The target is 2-amino-4-hydroxy-6-hydroxymethyldihydropteridine pyrophosphokinase from Alphaproteobacteria.

Target sequence: MTELAKIYVALGANLPCDGLSPQETLTEALQRMSGRSVTPVSVSGYWTSPAWPDPARPAYVNAVAEIATDLSAGRLLRVLQDIEDGLGRERNMRWDSRTLDLDIVDYRGLVVDEAELTLPHPRAQERAFVLLPLQEIAPGWVHPVSKRGISELISCLSDEVLAETRPIR

Starting minibinder sequence: RRLRLTAEEREEARAAFQRIEEILAAGERGRPLTEEQLDELADLFEDFNDEQRDKMDRPHRRRLARLYRAFMAAARRVEAQ

The two are predicted to dock like this:
């Protein structure tokens, strides 16, 4: 079971970064993972979701990737944070939200509850922009704590949130 | 529909809305907010994003969106100075 367990990362971007569209920013983030011993194995299609809490701001582009790595969960988080810092600072006012978000959704089913690291991601099961792309690449995924399958988790989301989260392709 | 705020989450949301409104009201008296106040606002909005984003009903989302716009306007005034 554990030797077959996989690692999933959620990606999101909503503003141009150094002349890159949000989709191009996510593609660049995946490329930078490869340069840091984090290999994307499977990547979902792109999805759009409204900016939150103010939907008048540019919409997000979201994806989920399965990755392979020898890095520990803590070192993986640091790599993802370094990529966020390198790509996600364009045109932000100091107190505005980050333009690129990279989150560990599930690290081989590991359950961690530490100050700087919580696994699985504490809110992934409540987010359409995570669950819908994850379902594309891992339809058999089971939440490591609740033991609920991804179809069940998606059925718990509101109709409004599901309707607002749409595939781009 | 399926995911709803618990009683504890609703009370946390109410307190957070009240605190956001209190901080923003201080800025409306013609004084820029301090960086410390802006940092607190950023944390409050991040908590909503992390904990309640996909469970919040539309009236509360619209209220939060208006408060977020006020937060951004207050932050722009501080950065302009």
């Amino acid at each position: 079971m554990t030797e077959l367990a996989k690692i999933y990362v959620a990606l999101g971007a909503n503003l141009p970064c150094d002349g890159l569209s949000p989709q191009e920013t996510l593609t660049e983030a995946l490329q930078r993972m490869s340069g840091r011993s984090v290999t994307p194995v499977s990547v979902s299609g792109y999805w759009t979701s409204p900016a939150w809490p103010d939907p008048a701001r540019p919409a997000y582009v979201n994806a989920v990737a399965e990755i392979a790595t020898d890095l520990s969960a803590g070192r993986l988080l640091r790599v993802l944070q370094d990529i966020e810092d390198g790509l996600g600072r364009e045109r932000n006012m100091r107190w505005d939200s980050r333009t690129l978000d990279l989150d560990i959704v599930d690290y081989r089913g590991l359950v961690v509850d530490e100050a700087e690291l919580t696994l699985p991601h504490p809110r992934a099961q409540e987010r359409a922009f995570v669950l819908l792309p994850l379902q594309e690449i891992a339809p058999g995924w089971v939440h490591p704590v609740s033991k609920r399958g991804i179809s069940e988790l998606i059925s718990c989301l509101s109709d409004e949130v599901l309707a607002e989260t749409r595939p781009i392709r | 529909r399926r995911l709803r705020l618990t009683a504890e989450e609703r009370e946390e949301a109410r307190a957070a809305f009240q605190r956001i409104e209190e901080i923003l009201a201080a800025g409306e008296r013609g004084r820029p907010l301090t960086e410390e106040q802006l940092d607190e606002l950023a944390d409050l909005f991040e908590d909503f994003n992390d904990e309640q984003r996909d469970k919040m009903d539309r009236p509360h989302r619209r209220r939060l969106a208006r408060l977020y716009r006020a937060f951004m306007a207050a932050a722009r005034r501080v950065e302009a100075q």

Every structure and every effect on binding described here was computed, not measured.

The first step made two swaps in the binder's third helix, arginine 58 to tyrosine and phenylalanine 71 to leucine. Arg58 had formed a salt bridge with the target's Glu160, and Phe71 had rested against its Trp95. Computed binding fell sharply, so the starting design remained the incumbent, the design to beat. The variant could not be placed reliably on the target, and either the lost charge or the lost ring may have mattered.

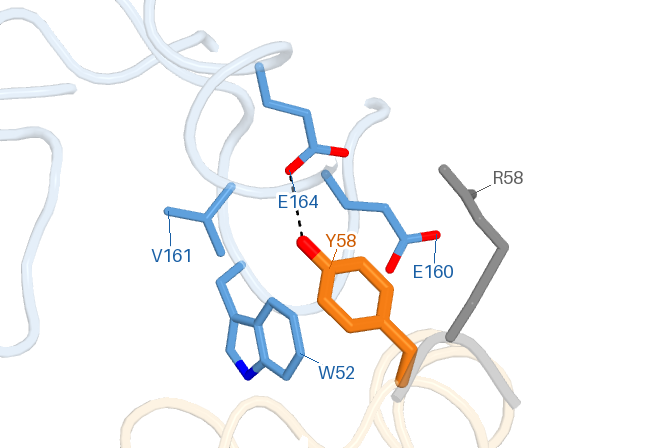
Binder arginine 58 to tyrosine near target Trp52, Glu160, Val161 and Glu164, with the old side chain gray, the new one orange and target residues blue. In every panel, a dashed line is a polar contact in that particular model; some don't hold up in repeat predictions, and the text doesn't count them.

The second step changed arginine 1 to tyrosine, arginine 53 to methionine and glutamate 79 to glutamine. On the target, Arg1 had grazed Leu157 and Ser158, loop residue Arg53 had lain against Trp52 and Phe129, and Glu79 had met Met93 and Trp95 while hydrogen bonding to the Arg94 backbone. Again computed binding went far down. No dependable complex emerged to tell the swaps apart.

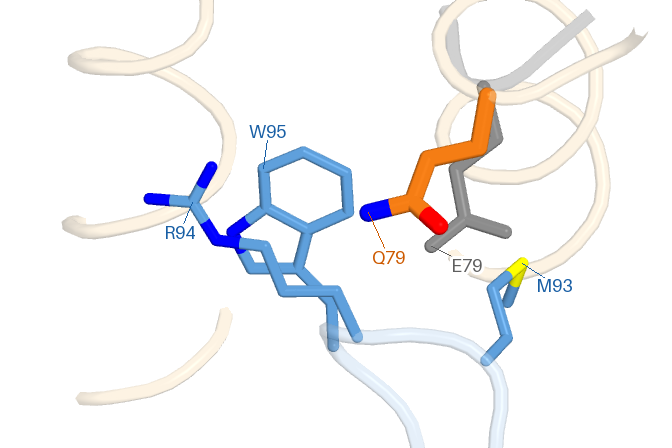
Binder glutamate 79 to glutamine beside target Met93, Arg94 and Trp95, with the variant overlaid on the earlier pose.

Next came arginine 61 to tyrosine, at a third-helix position that had also paired with the target's Glu160. Computed binding went down. The tyrosine reached the target's Trp52 and Pro53 but gave up the salt bridge, which suggests that beside this acidic patch a positive charge was worth more than an added ring.

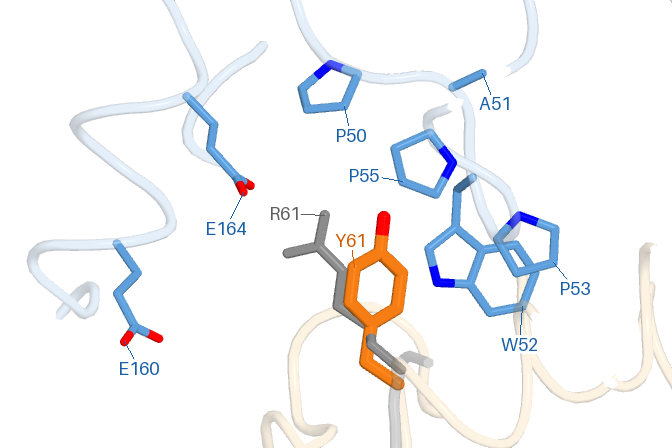
Binder arginine 61 to tyrosine among target residues including Trp52, Pro53, Glu160 and Glu164.

Step four combined arginine 2 to lysine with aspartate 50 to glutamate. Arg2, in the N-terminal loop, had only brushed the target's Cys156; Asp50, in the second helix, had made backbone hydrogen bonds with target Arg123 and Arg127. Computed binding went up, and this variant became the incumbent. Lys2 formed a salt bridge with target Asp159 and hydrogen bonded to the backbone of Ser155 and Leu157, while the longer Glu50 added a salt bridge to Arg123. Either improved charge pairing could explain the gain.

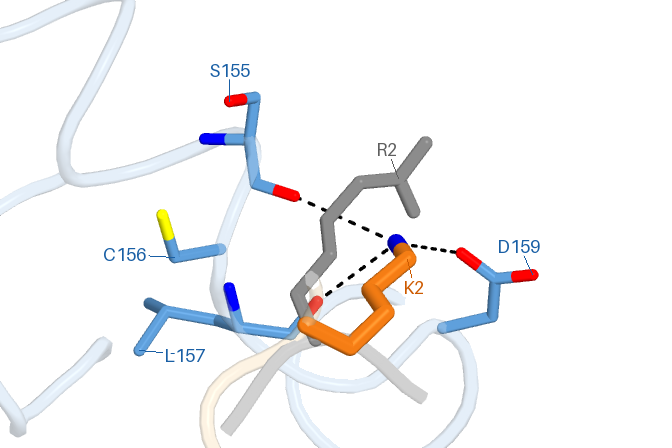
Binder arginine 2 to lysine beside target Ser155, Cys156, Leu157 and Asp159.

The fifth step took glutamate 50 to alanine and tyrosine 68 to phenylalanine. Glu50 had engaged the two target arginines, and Tyr68, in the third helix, had leaned on target Pro53, Asp54 and Arg57. Computed binding held about level, and the incumbent stayed. Phe68 kept the same partners, whereas Ala50 retained only a backbone hydrogen bond with Arg123. Unless the swaps offset each other, neither the hydroxyl nor the salt bridge was essential.

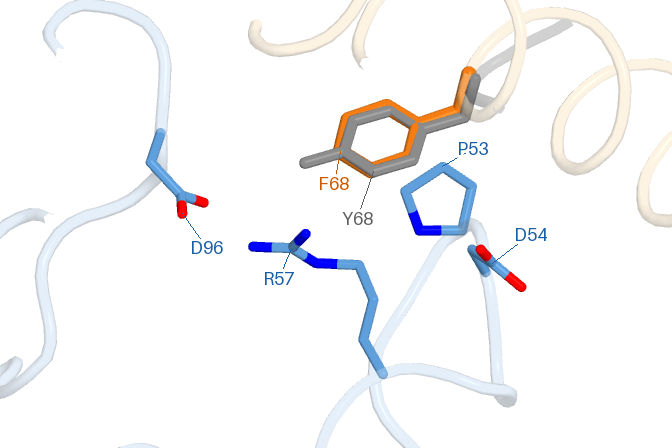
Binder tyrosine 68 to phenylalanine with target Pro53, Asp54, Arg57 and Asp96.

In step six, the swaps were leucine 3 to methionine and phenylalanine 71 to methionine. Leu3 had touched the target's Glu126 and Cys156, with a main-chain hydrogen bond to the latter, and Phe71 had sat against target Trp95. The pair lowered computed binding. Met3 lost Cys156, and although Met71 still reached Trp95, the binder's Glu35 and Asp39 let go of that tryptophan. Flexible methionines may have held both sites less well.

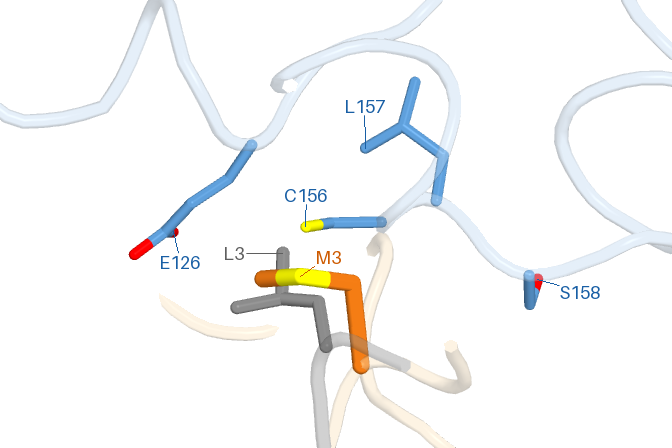
Binder leucine 3 to methionine near target Glu126, Cys156, Leu157 and Ser158.

Step seven brought arginine 1 to asparagine, aspartate 39 to phenylalanine and tyrosine 68 to serine. Arg1 had skimmed target Cys156, second-helix Asp39 had hydrogen bonded to target Trp95, and Tyr68 had covered target Pro53, Asp54 and Arg57. Computed binding dropped steeply, with no trustworthy placement of the binder. Losing the hydrogen bond acceptor at 39 or the ring at 68 was a plausible cause.

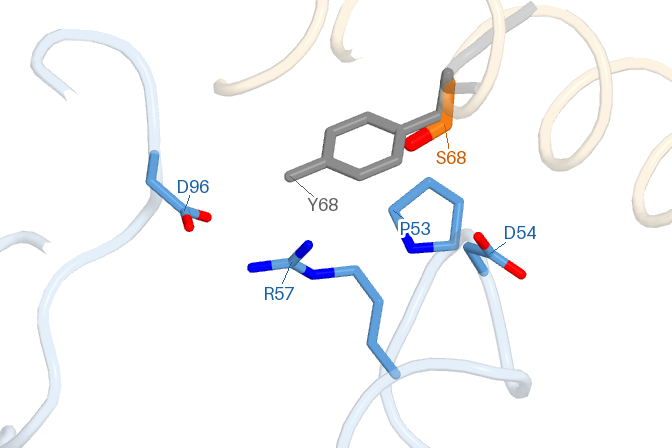
Binder tyrosine 68 to serine near target Pro53, Asp54, Arg57 and Asp96, with the variant overlaid on the earlier pose.

The eighth step paired aspartate 54 to lysine with arginine 58 to tyrosine. The binder's Asp54, in the loop between its second and third helices, had lightly touched target residues Glu126 to Phe129 and Val161, while Arg58 had paired with target Glu160. There was a large fall in computed binding, and the pose was uncertain. Tyr58 recurred from step one, casting suspicion on the lost salt bridge, though a lysine near target Arg127 could also have been repelled.

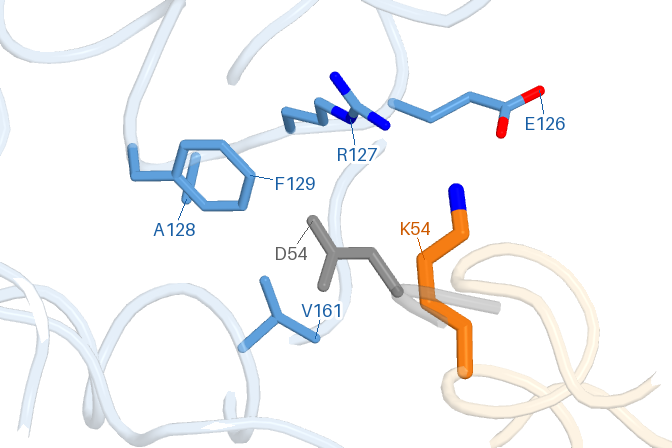
Binder aspartate 54 to lysine with target Glu126, Arg127, Ala128, Phe129 and Val161.

Step nine was phenylalanine 48 to leucine, where the second helix met the target's Trp52. Computed binding rose, and Leu48 joined the incumbent. The leucine still touched Trp52, the binder's Arg53 and Arg61 gained contacts with that residue, and Glu50 added a salt bridge to target Arg127. A smaller hydrophobic side chain probably let its neighbors settle closer.

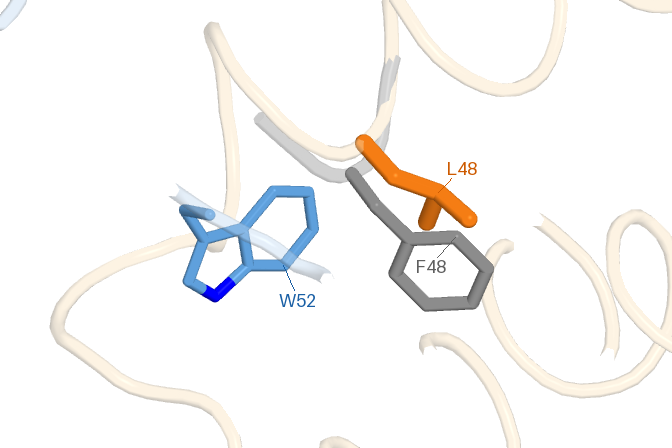
Binder phenylalanine 48 to leucine beside target Trp52.

The tenth step changed aspartate 54 to glutamine and arginine 62 to glutamate. The binder's Asp54 had by now been hydrogen bonding to the target's Ala128 backbone and touching Val161; third-helix Arg62 had no lasting partner. Computed binding declined. Gln54 kept those contacts and added target Glu126 and Arg127, while Glu62 found no steady partner either. However, the binder's Arg53 and Arg61 lost their recent gains at target Trp52, perhaps because the loop had become crowded.

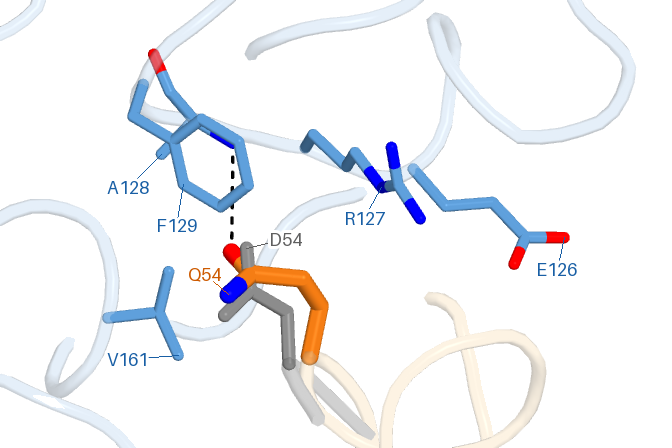
Binder aspartate 54 to glutamine with target Glu126, Arg127, Ala128, Phe129 and Val161.

Step eleven took glutamate 50 to glutamine, arginine 53 to tryptophan and glutamate 79 to tyrosine. On the target, Glu50 had bridged Arg123 and Arg127, Arg53 had met Trp52 and Phe129, and Glu79 had contacted Met93 through Trp95. Computed binding plunged, and no credible complex was found. The bulky new rings may not have fitted, but no single swap could be blamed.

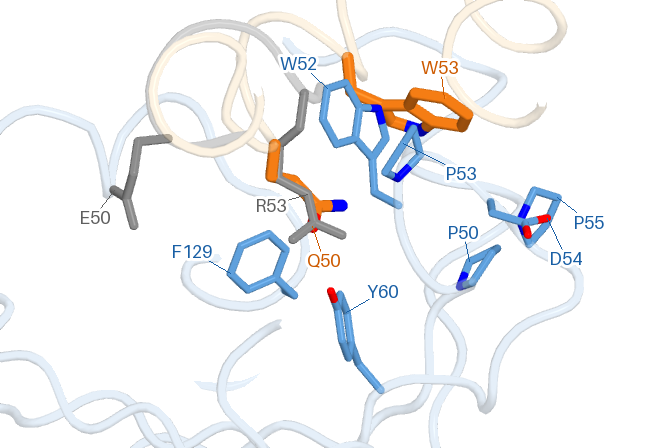
Binder glutamate 50 to glutamine and arginine 53 to tryptophan near target Trp52, Pro53 and Phe129, with the variant overlaid on the earlier pose.

Step twelve combined arginine 53 to serine, aspartate 54 to glutamine and arginine 62 to glutamate. Arg53 had lain against target Trp52 and Phe129, the binder's Asp54 had reached target Ala128 and Val161, and Arg62 had no regular contact. Computed binding went up, and all three swaps passed into the incumbent. Ser53 kept Trp52, while Gln54 took over Phe129, touched target Glu126 and Arg127, and held the Ala128 hydrogen bond. Only the serine distinguished this variant from that of step ten, so it made the difference in this setting, probably by leaving room for the glutamine.

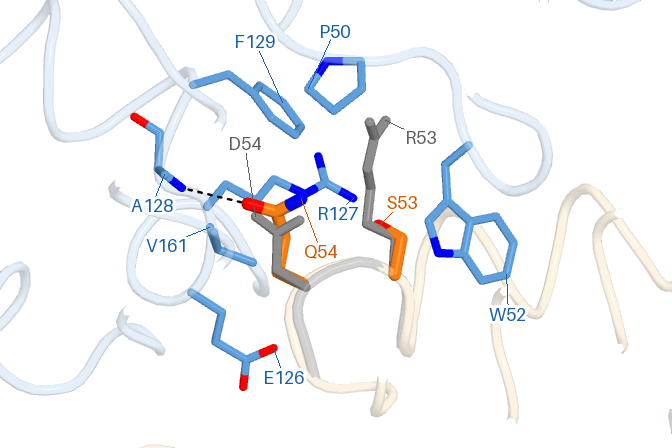
Binder aspartate 54 to glutamine and arginine 53 to serine near target Trp52, Glu126, Arg127, Ala128 and Phe129.

The thirteenth step made the swaps leucine 3 to phenylalanine, phenylalanine 45 to valine and alanine 75 to valine. On the target, Leu3 had touched Glu126 and Cys156, second-helix Phe45 had met Pro53, and third-helix Ala75 had fitted against Met93 and Trp95. Computed binding went down a long way. Phe3 spread onto target Gln125, Leu153 and Leu157, and Val45 kept Pro53, but Val75 lost Met93, and binder Leu48 and Ser53 left target Trp52. Extra contact at the edge apparently could not repay a disturbed center.

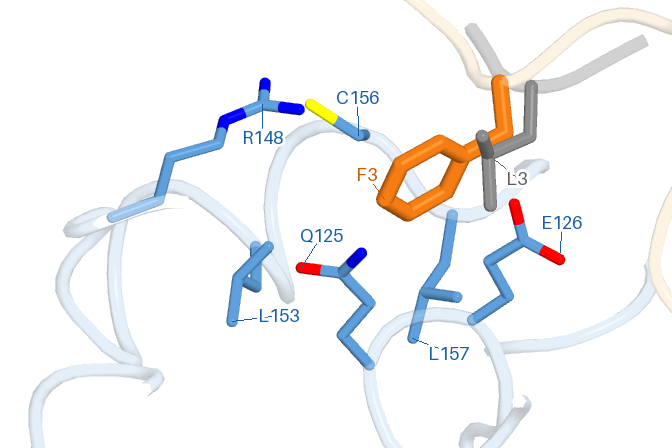
Binder leucine 3 to phenylalanine among target residues including Gln125, Glu126, Leu153, Cys156 and Leu157.

Step fourteen changed methionine 56 to valine and glutamate 79 to valine. Met56, in the binder's central loop, had rested on target Trp52, and Glu79 had contacted target Met93 through Trp95. The result was a large drop in computed binding. Val56 touched target Ser158 instead, and Val79 kept only Met93, losing the hydrogen bond to the Arg94 backbone. Each shorter side chain had lost a tryptophan partner, a likely cost.

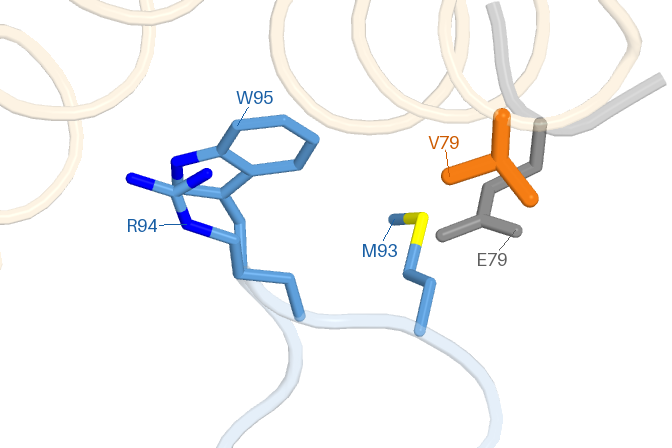
Binder glutamate 79 to valine beside target Met93, Arg94 and Trp95.

In step fifteen came glutamate 50 to tyrosine, arginine 76 to aspartate and glutamate 79 to tryptophan. Glu50 had paired with target Arg123 and Arg127, Arg76 had touched target Met93 close to the like-charged Arg57, and Glu79 had held the target's Trp95 loop. Computed binding fell heavily. Tyr50 met target Trp52, Arg127 and Phe129, Asp76 scarcely reached Met93, Trp79 moved to target Asn92, and Lys2 lost its hydrogen bonds. The large rings seemed to have shifted the whole binder.

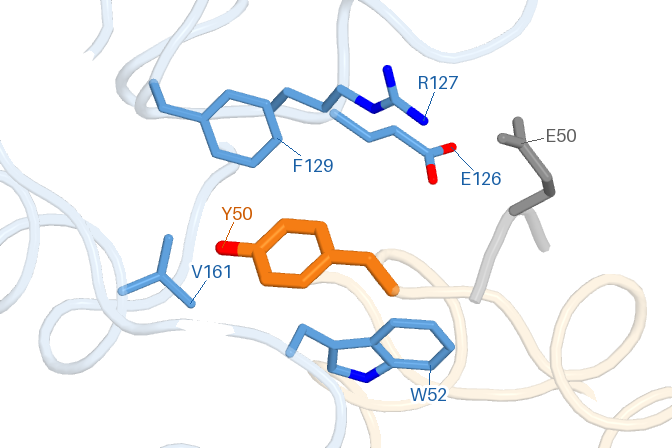
Binder glutamate 50 to tyrosine near target Trp52, Arg127 and Phe129, with the old binder overlaid on the new pose.

The sixteenth step was serine 53 to methionine, at a loop position touching target Trp52. Down went computed binding. Met53 reached target Phe129 as well, but Gln54 lost target Glu126 and Arg127, and Phe45 lost target Pro53. As with arginine, a long side chain here appeared to compete with Gln54 for space.

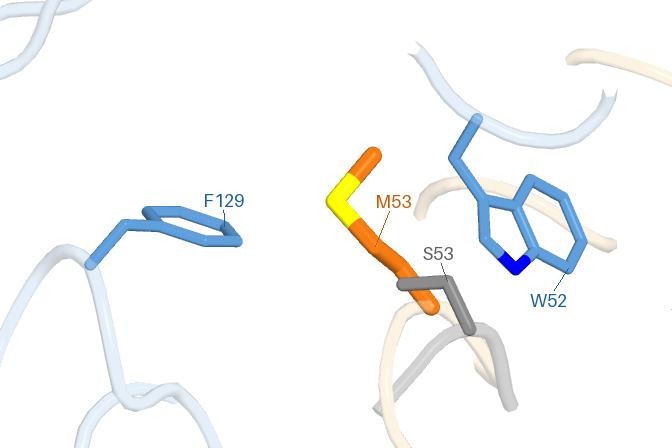
Binder serine 53 to methionine beside target Trp52 and Phe129.

Step seventeen took aspartate 39 to threonine, leucine 48 to phenylalanine and arginine 58 to valine. On the target, Asp39 had formed a salt bridge with Arg94 and a hydrogen bond with Trp95, Leu48 had touched Trp52, and Arg58 had paired with Glu160. Computed binding decreased. Phe48 still met Trp52, but Thr39 and Val58 only grazed Trp95 and Glu160, respectively. The lost salt bridges and the reversal of step nine could all have contributed.

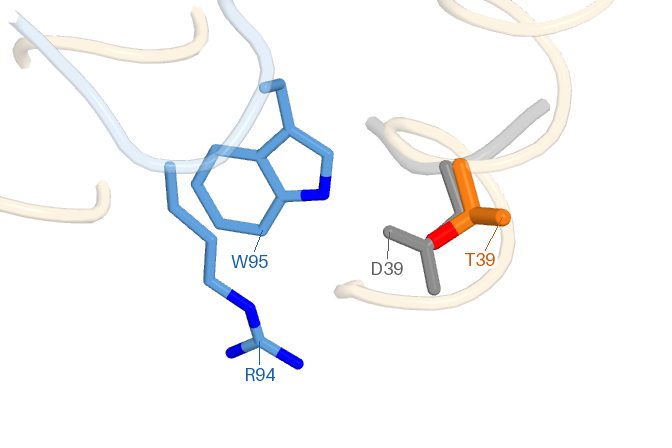
Binder aspartate 39 to threonine beside target Arg94 and Trp95.

Step eighteen changed phenylalanine 71 to threonine, where the third helix lay against target Trp95. Computed binding went down sharply. Thr71 still touched the tryptophan, but the binder's Glu35 and Asp39 lost their contacts with it, and Leu48 lost target Trp52. Together with the leucine and methionine variants, this suggested that the aromatic ring held Trp95 in position for its other partners.

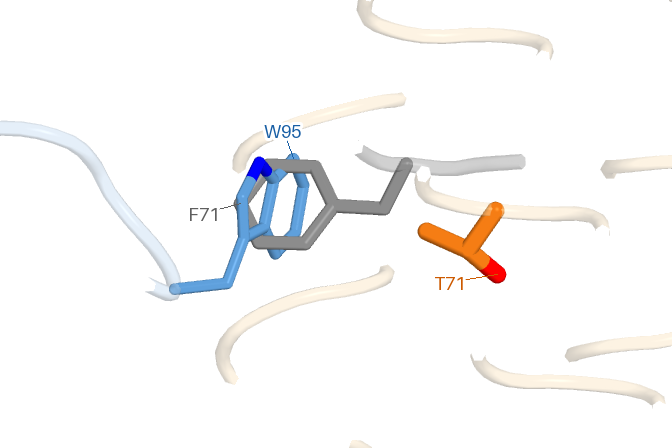
Binder phenylalanine 71 to threonine beside target Trp95.

The best design overall was the incumbent from step twelve, with computed binding far above that of the start. It carried Lys2, Leu48, Glu50, Ser53, Gln54 and Glu62.

Final sequence: RKLRLTAEEREEARAAFQRIEEILAAGERGRPLTEEQLDELADLFEDLNEEQSQKMDRPHRERLARLYRAFMAAARRVEAQ

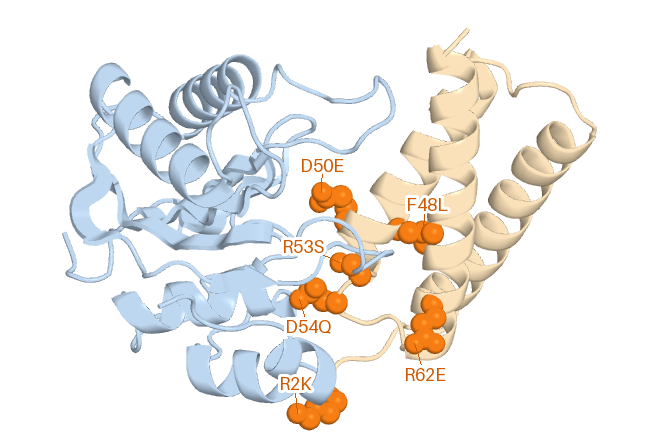
The final complex, with the target pale blue, the binder pale orange and side chains that differ from the start shown as orange spheres.

The predictions favor a binder that encloses two target tryptophans. At Trp95 they favor aromatic Phe71, supported by Leu38, Met72, Ala75 and Val78 along that target loop, with Glu35, Asp39 and Glu79 supplying polar contacts. At target Trp52 and Pro53 they favor close hydrophobic packing from Phe45, Met56, Leu64 and a ring at 68, with leucine rather than phenylalanine at 48. Small Ser53 suits the neighboring Gln54, which reaches the target's Ala128 backbone.

Around these sites, the predictions favor complementary charges: Arg58 and Arg61 facing target Glu160, Lys2 facing Asp159 while Leu3 holds Cys156, and Glu50 facing Arg123 and Arg127, although that last pairing may be dispensable. They disfavor shrinking Phe71, trading Arg61 for a ring, and placing a long side chain at 53 beside Gln54. Replacing Asp39, Arg58 or Glu79 also looks best avoided, though those positions were only changed alongside others.